Scientist: One aspartate, on a strand of this JAB domain-containing protein, draws hydrogen bonds from both backbone and side chain of the starting antibody Fv.

The target is: MKSLEFGVGLWSALMGDLHHRGQGRRESGAFLLGRVTDTAKVVYDWLTYDELDPQSLKYPIVRLDSSAFAHLWEGCATRQLEVVADIHTHPHGPAQSRSDRAYPMIALTGHIALIAPNFARGPVMPKDISFNVYQGEGRWHSYYRSDAAALIKIL

The starting Fv is: VH: EVQLVESGGGLVQPGGSLRLSCAASGFTLGNYFMNWVRQAPGKGLEWVANISFFGKVKYYVDSVRGRFTISRDNAKNSLYLQMNSLRAEDTAVYYCARDPVIPNFSGFGTLDYWGQGTLVTVSS VL: DIQMTQSPSTLSASVGDRVTITCRASQSINSNLAWYQQKPRKAPKLLIYKASILQSGVPSRFSGSGSGTEFTLTISSLQPDDFATYYCQQAYSVRLTFGGGTKVEIK

Predicted complex (target, then binder):
């Protein structure tokens, strides 16, 4: 399992952006964009769900249409980036809901989905999130607390 | 035919504000991290700020943090620097510069193309 | 921040001379170092990145070496077009820093 890697200040900026977009009362989310090395998935930037689809914050289940995904994939291809994870926020705890488990944003084995608690109201540290790895066929391996923190490196 | 053209420099009193623009042509600005670098008269180069592909990540040299804001509009192929609370020590030529963020190398800040610069003079 | 110390600050040389400029980082930056050339009232021009890789269009008389904390720019046979100021810059941290510059002057 390769860890996710965030440069100086990126983790805090991500949490702040997610909280701002949710306005402390709505779930928000983003695709984390980066590059894969031998040892890590390095996050360089992100695109939020509401940037890809302005209606995405109105519904309890985020569903992006084909044009939003086309935008995402084009943005990645032209910059030699990959979607290295997605992240979204929950009102309270970081565990996946039934909907999160049933409807992954990207349904590929090995895809990483992060969940931040408390609408990402700061401070949120890696130990506070869940780190969820898709196994296919609706199955997930989930990591919490120190196990989740061990998979996220902040430089 | 890559071009970066800075504008918006001029003479301003201490405490004043200026907004610098950098217009890109011959390439897609959104495919690069973008930087502002300044050079005081007769002095060396000093990095000021940078901004990621989609504008989510911004860093500033400590002397300008809280006073300067870097931004970009990829649809207009343009980069900006809002400079508030200007001080005499901000007097410099300001360059915009692009960073391709070279694949397969861990590192940032290779500035492969620079604009001609725009002069900001902060004086009473 | 990573401090870059460049030496010498000024260097007098003649056409044809071998010129060596050194740059020291306050911590290891692996090979993440760039060199720039700047002529009076002109923007800097990238010469070398990743310590030793020549930028396209840069004459082969320029070379770079080093890793970790010690780096060198060499001009094997100085030409009239090479009288300029040279800057090193670490490209390891997203918060960039430059050396103080080396002015290469005609002797």

What surrounds that aspartate?

Colleague: It is target D45, numbering each chain sequentially rather than by an antibody scheme. Heavy-chain S52, F53 and F54 in CDR-H2 hold it, while CDR-H1 meets target R79 and CDR-H3 meets target R35 and Y44. These structures and all changes in binding are predictions, not measurements.

Scientist: Heavy-chain S52 hydrogen-bonds to target D45, and heavy-chain P103 grazes target R35 and Q80. What does S52K+P103N do?

Colleague: It ranks far worse than the start, with no reliable pose. Lysine could complement aspartate's charge but is probably too long here, though losing proline's rigidity may also matter.

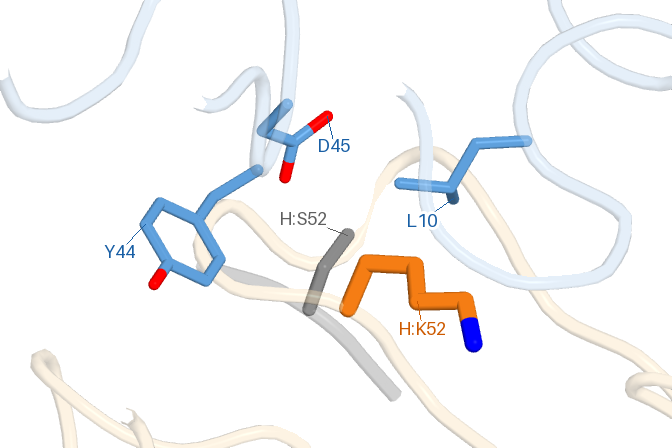
Heavy-chain S52K near target L10, Y44 and D45, with the old side chain gray, the new orange and the target blue. The close-ups each come from a single predicted structure, whose polar contacts are dashed; only those that persist from model to model count as bonds in the text.

Scientist: And heavy-chain F54L+V101S? The phenylalanine lies against target L33, D45, L47 and R79; the valine touches target Y44 and bonds through its backbone to R35.

Colleague: Predicted affinity is far lower, and the antibody's placement becomes uncertain. Both substitutions remove nonpolar surface, so either could be responsible.

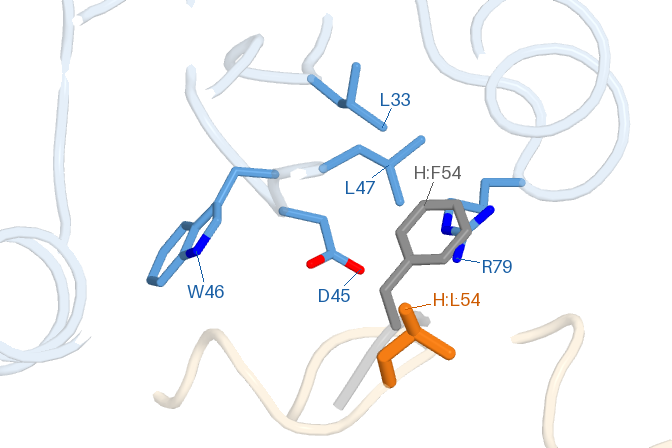
Heavy-chain F54L among target L33, D45, W46, L47 and R79.

Scientist: Heavy-chain S52D+I102L changes the serine bonded to target D45 and an isoleucine brushing target R35. What follows?

Colleague: It underperforms in silico. The pose changes, putting the new aspartate against target Y103 and the leucine just within reach of target P60. Repulsion from D45 plausibly drives the move.

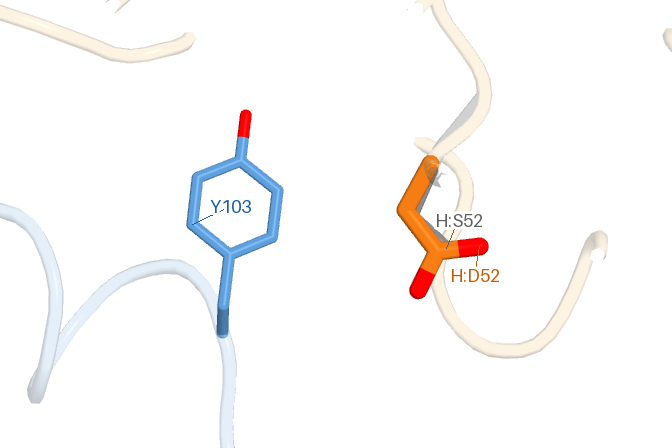
Heavy-chain S52D beside target Y103, with the old binder overlaid on the new pose.

Scientist: What about heavy-chain F54V+I102F, replacing the ring against target L33 and L47 and that same isoleucine?

Colleague: It is predicted to destabilize the complex greatly, and no clear pose emerges. Short, branched valine probably cannot span the ring's patch, although added bulk in CDR-H3 could contribute.

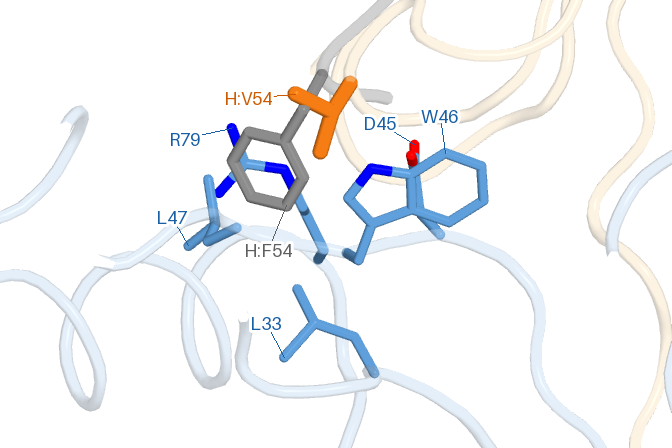
Heavy-chain F54V with target L33, D45, W46, L47 and R79.

Scientist: Heavy-chain F53 rests on target R79 and L81, and heavy-chain V101 on target Y44. How does F53L+V101T fare?

Colleague: It ranks far worse, without a dependable placement. Leucine lacks a flat face to lay against arginine, and threonine makes a nonpolar contact more polar; both may cost something.

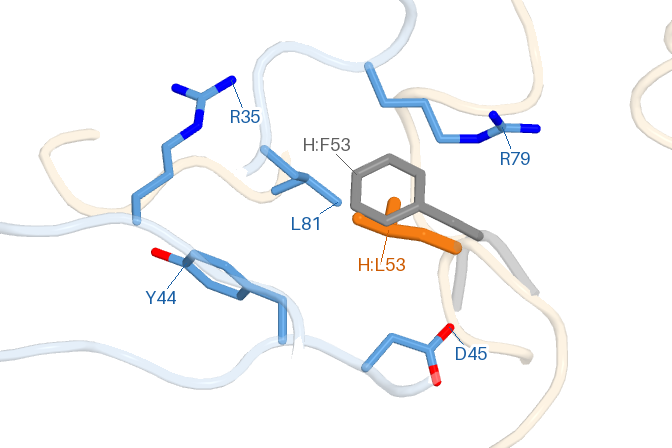
Heavy-chain F53L near target R35, Y44, D45, R79 and L81.

Scientist: And heavy-chain I102T+F108P? The isoleucine skims target R35, and the phenylalanine leans on target Y44.

Colleague: This variant outperforms the start in silico and becomes the running best. Threonine still skims R35 and proline still meets Y44, while heavy-chain N31 and V101 lose their packing against target R79 and Y44, respectively. The contacts don't explain the gain; proline may stiffen the loop.

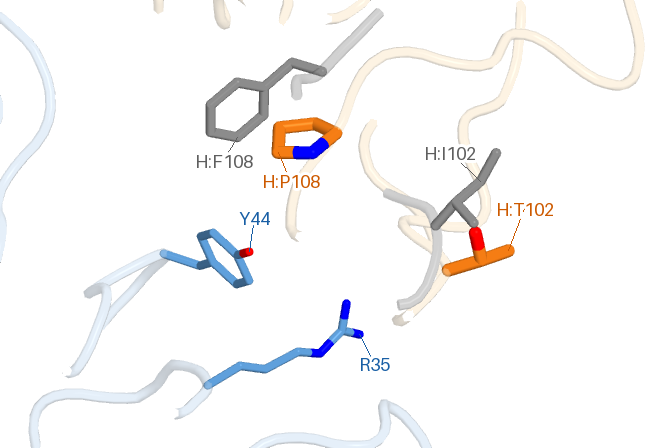
Heavy-chain I102T+F108P beside target R35 and Y44.

Scientist: From there, what does heavy-chain N31D+K56Y do? The asparagine lightly touches target T78 and R79. The lysine contacts target D45, bonds to W46's backbone and forms a salt bridge with E51, though it sits near positive R21.

Colleague: Predicted affinity is much lower, with no settled pose. Losing the salt bridge may outweigh relief from repulsion, but the new aspartate's effect cannot be separated out.

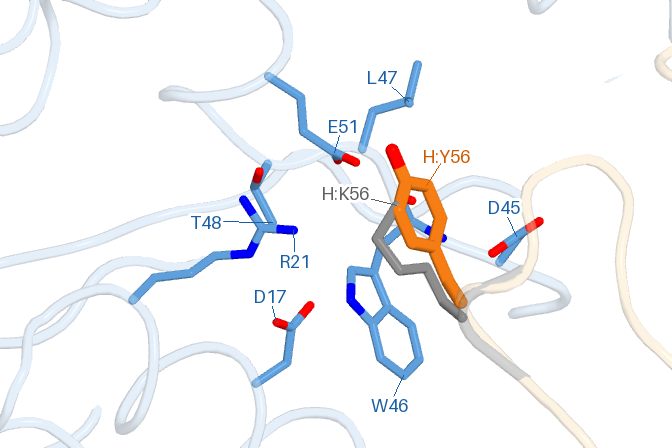
Heavy-chain K56Y overlaid on the earlier pose, near target R21, D45, W46 and E51.

Scientist: Heavy-chain F53Y+G107N alters the ring on target R79 and L81 and a glycine grazing target Y44. What happens?

Colleague: It underperforms badly in silico. Tyrosine keeps the ring's contacts, but asparagine finds no stable partner, heavy-chain V101 loses its bond to target R35, and heavy-chain P108 leaves Y44. Replacing glycine may distort CDR-H3, though the added hydroxyl could also hurt.

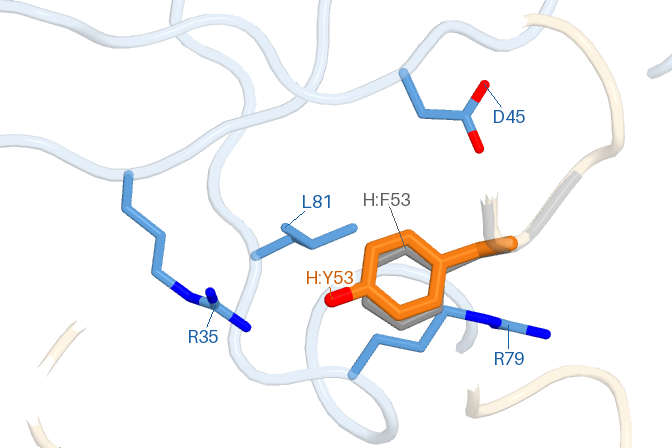
Heavy-chain F53Y with target R35, D45, R79 and L81.

Scientist: What of heavy-chain G30S+F53L? The glycine's backbone bonds to target R79, which the ring also touches.

Colleague: It ranks far worse and cannot be placed reliably. Both variants containing F53L fare poorly, which casts suspicion on leucine without isolating it.

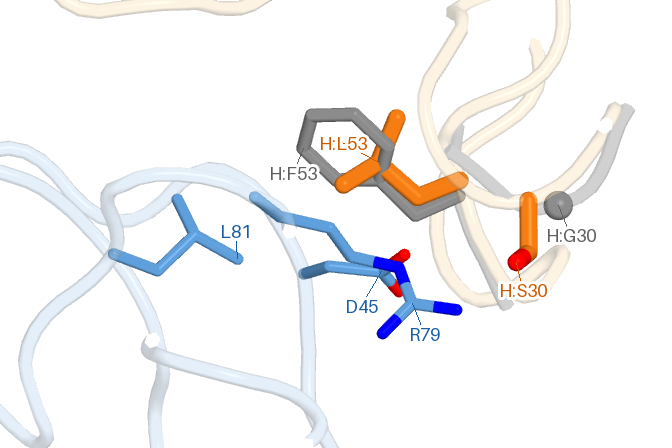
Heavy-chain G30S+F53L overlaid on the earlier pose, with target D45, R79 and L81.

Scientist: Heavy-chain G55 just reaches target D45, and heavy-chain V101 now offers only its backbone bond to target R35. How about G55A+V101F?

Colleague: Predicted affinity is higher, making this the running best. Alanine remains marginal, while phenylalanine keeps the bond and packs against target R35 and Y44. Heavy-chain K56 and P108 stop packing against target D45 and Y44, respectively. An aromatic face suits arginine and tyrosine, so F101 is the likelier contributor, though alanine may help.

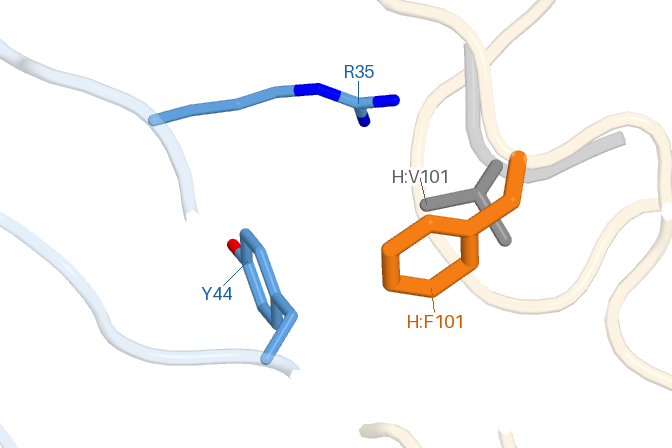
Heavy-chain V101F beside target R35 and Y44.

Scientist: And heavy-chain N31H+T102L? The asparagine now contacts target T78 and hydrogen-bonds to R79, and the threonine rests on target Q80.

Colleague: It ranks about the same, so neither substitution is kept. Histidine retains T78 without the R79 bond, and leucine retains Q80. These positions seem to allow some variety, unless opposing effects cancel.

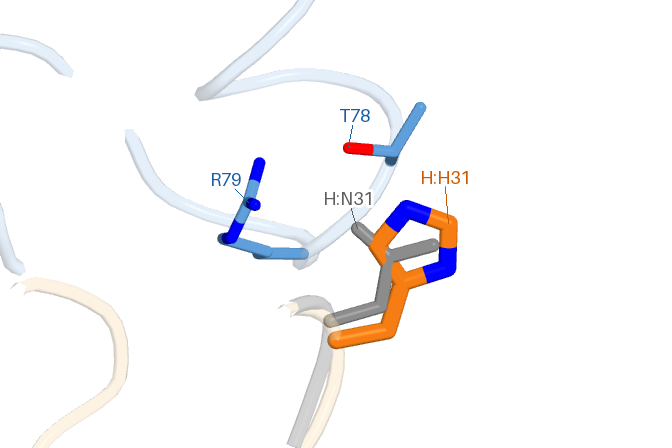
Heavy-chain N31H near target T78 and R79.

Scientist: Heavy-chain F101R+T102I replaces the ring on target R35 and Y44 and the threonine on target Q80. What is the result?

Colleague: It is predicted to destabilize the complex severely. Arginine keeps only the backbone bond, and isoleucine merely brushes R35 and Q80. Heavy-chain N31 trades its bond to target R79 for packing, and new packing elsewhere doesn't compensate. Putting a positive charge beside R35 in place of a ring is a plausible cause.

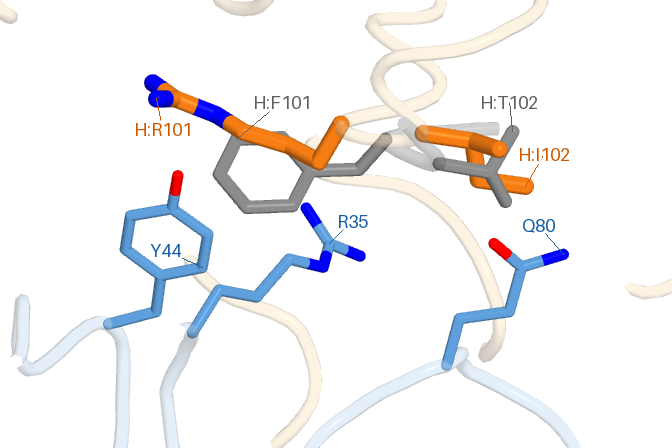
Heavy-chain F101R+T102I with target R35, Y44 and Q80.

Scientist: What about heavy-chain S52F+T102G? The serine sits against target D45, bonded to it, and the threonine touches target Q80.

Colleague: Predicted affinity is far lower, and the pose is unresolved. Lysine, aspartate and phenylalanine all accompany losses at this serine, suggesting a need for something small and neutral. Glycine might also loosen CDR-H3.

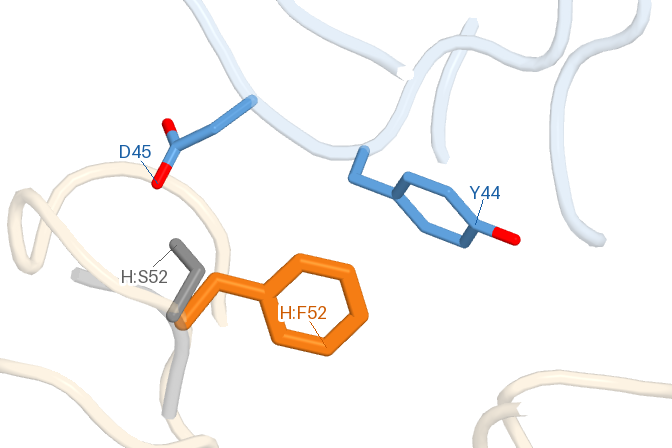
Heavy-chain S52F near target Y44 and D45.

Scientist: And heavy-chain F53M+T102S, changing the ring on target R79 and L81 and that threonine on target Q80?

Colleague: It ranks far worse. Methionine keeps the ring's partners, serine only grazes target R35 and Q80, and heavy-chain F101 and P108 even gain packing against target L81 and Y44, respectively. These contacts hardly explain so large a drop; perhaps a flexible chain substitutes poorly for a rigid ring.

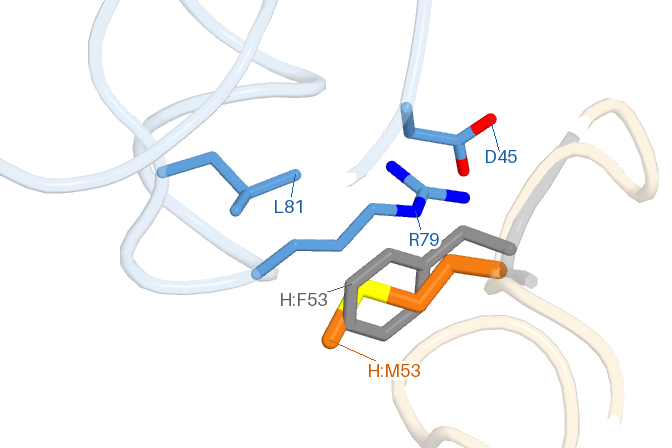
Heavy-chain F53M with target D45, R79 and L81.

Scientist: Neither heavy-chain F105 nor G107 has a consistent target contact now. What does F105L+G107K do?

Colleague: It outperforms the running best in silico and takes its place. Neither new residue steadily engages the target, but heavy-chain P108 regains target Y44. The benefit is presumably indirect, through loop shape, and shows that position 107 need not be glycine.

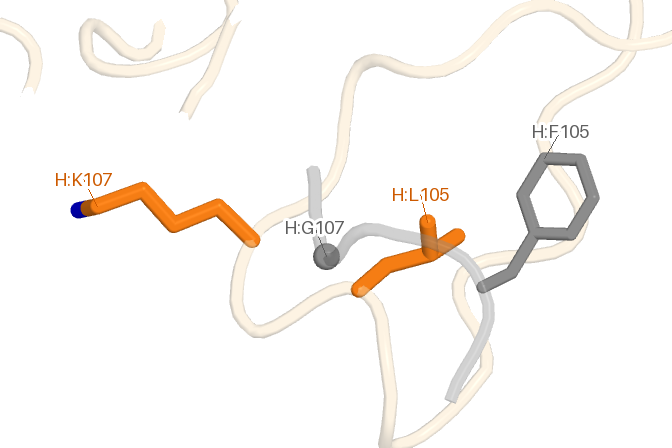
Heavy-chain F105L+G107K, with the old binder overlaid on the new pose and no target residue close enough to draw.

Scientist: How does heavy-chain F54L+K56R fare? The ring covers target L33, D45, L47 and R79, and the lysine engages target W46 and E51.

Colleague: It underperforms by a wide margin in silico, with no trustworthy pose. Arginine preserves the charge, so suspicion falls on losing the ring again, although arginine's bulkier tip may also fit poorly.

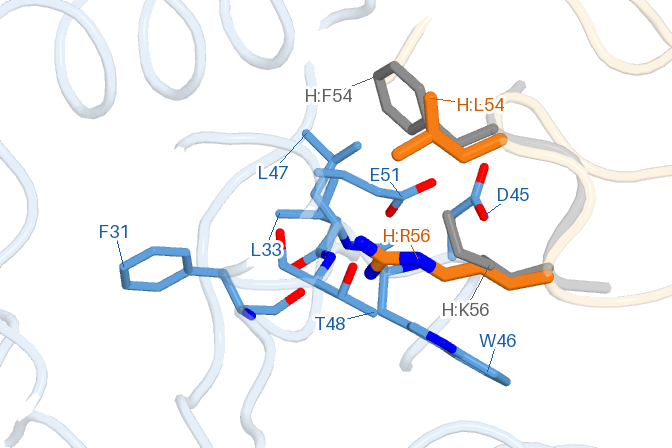
Heavy-chain F54L+K56R overlaid on the earlier pose, near target L33, D45, W46, L47 and E51.

Scientist: Which design is best overall?

Colleague: The one carrying heavy-chain G55A+V101F+I102T+F105L+G107K+F108P, with the light-chain sequence unchanged. It ranks far better than the start, and its interface is predicted with confidence.

Its sequence is: VH: EVQLVESGGGLVQPGGSLRLSCAASGFTLGNYFMNWVRQAPGKGLEWVANISFFAKVKYYVDSVRGRFTISRDNAKNSLYLQMNSLRAEDTAVYYCARDPFTPNLSKPGTLDYWGQGTLVTVSS VL: DIQMTQSPSTLSASVGDRVTITCRASQSINSNLAWYQQKPRKAPKLLIYKASILQSGVPSRFSGSGSGTEFTLTISSLQPDDFATYYCQQAYSVRLTFGGGTKVEIK

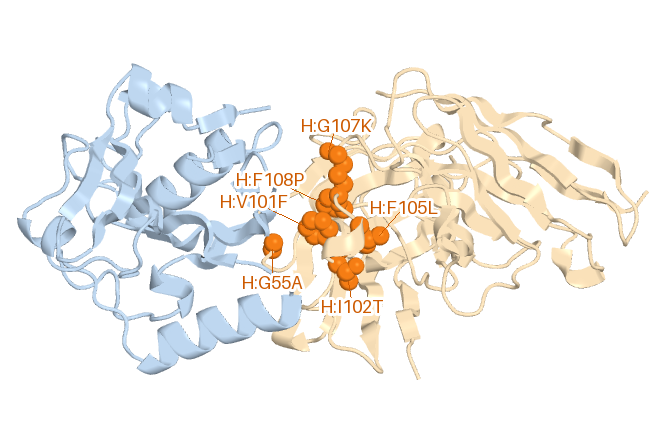
The final complex, with the target pale blue, the binder pale orange and side chains that differ from the start as orange spheres.

Scientist: So what does this target want from a binder?

Colleague: The predictions favor keeping CDR-H2 fitted around target D45: a small hydrogen-bonding serine at heavy-chain 52, and phenylalanines at 53 and 54 covering target L33, L47, R79 and L81. They also favor retaining heavy-chain K56, which pairs with target E51. Heavy-chain G30 and N31 bond to target R79, while heavy-chain V57 and Y59, never varied, cover target L10 and V8.

In CDR-H3, they favor an aromatic ring at heavy-chain 101 against target R35 and Y44, with proline at 108 beside Y44. They argue against bulk or charge at heavy-chain 52, aliphatic replacements at 53 or 54, and positive charge at 101. Because every variant pairs substitutions, each single-position preference remains an inference.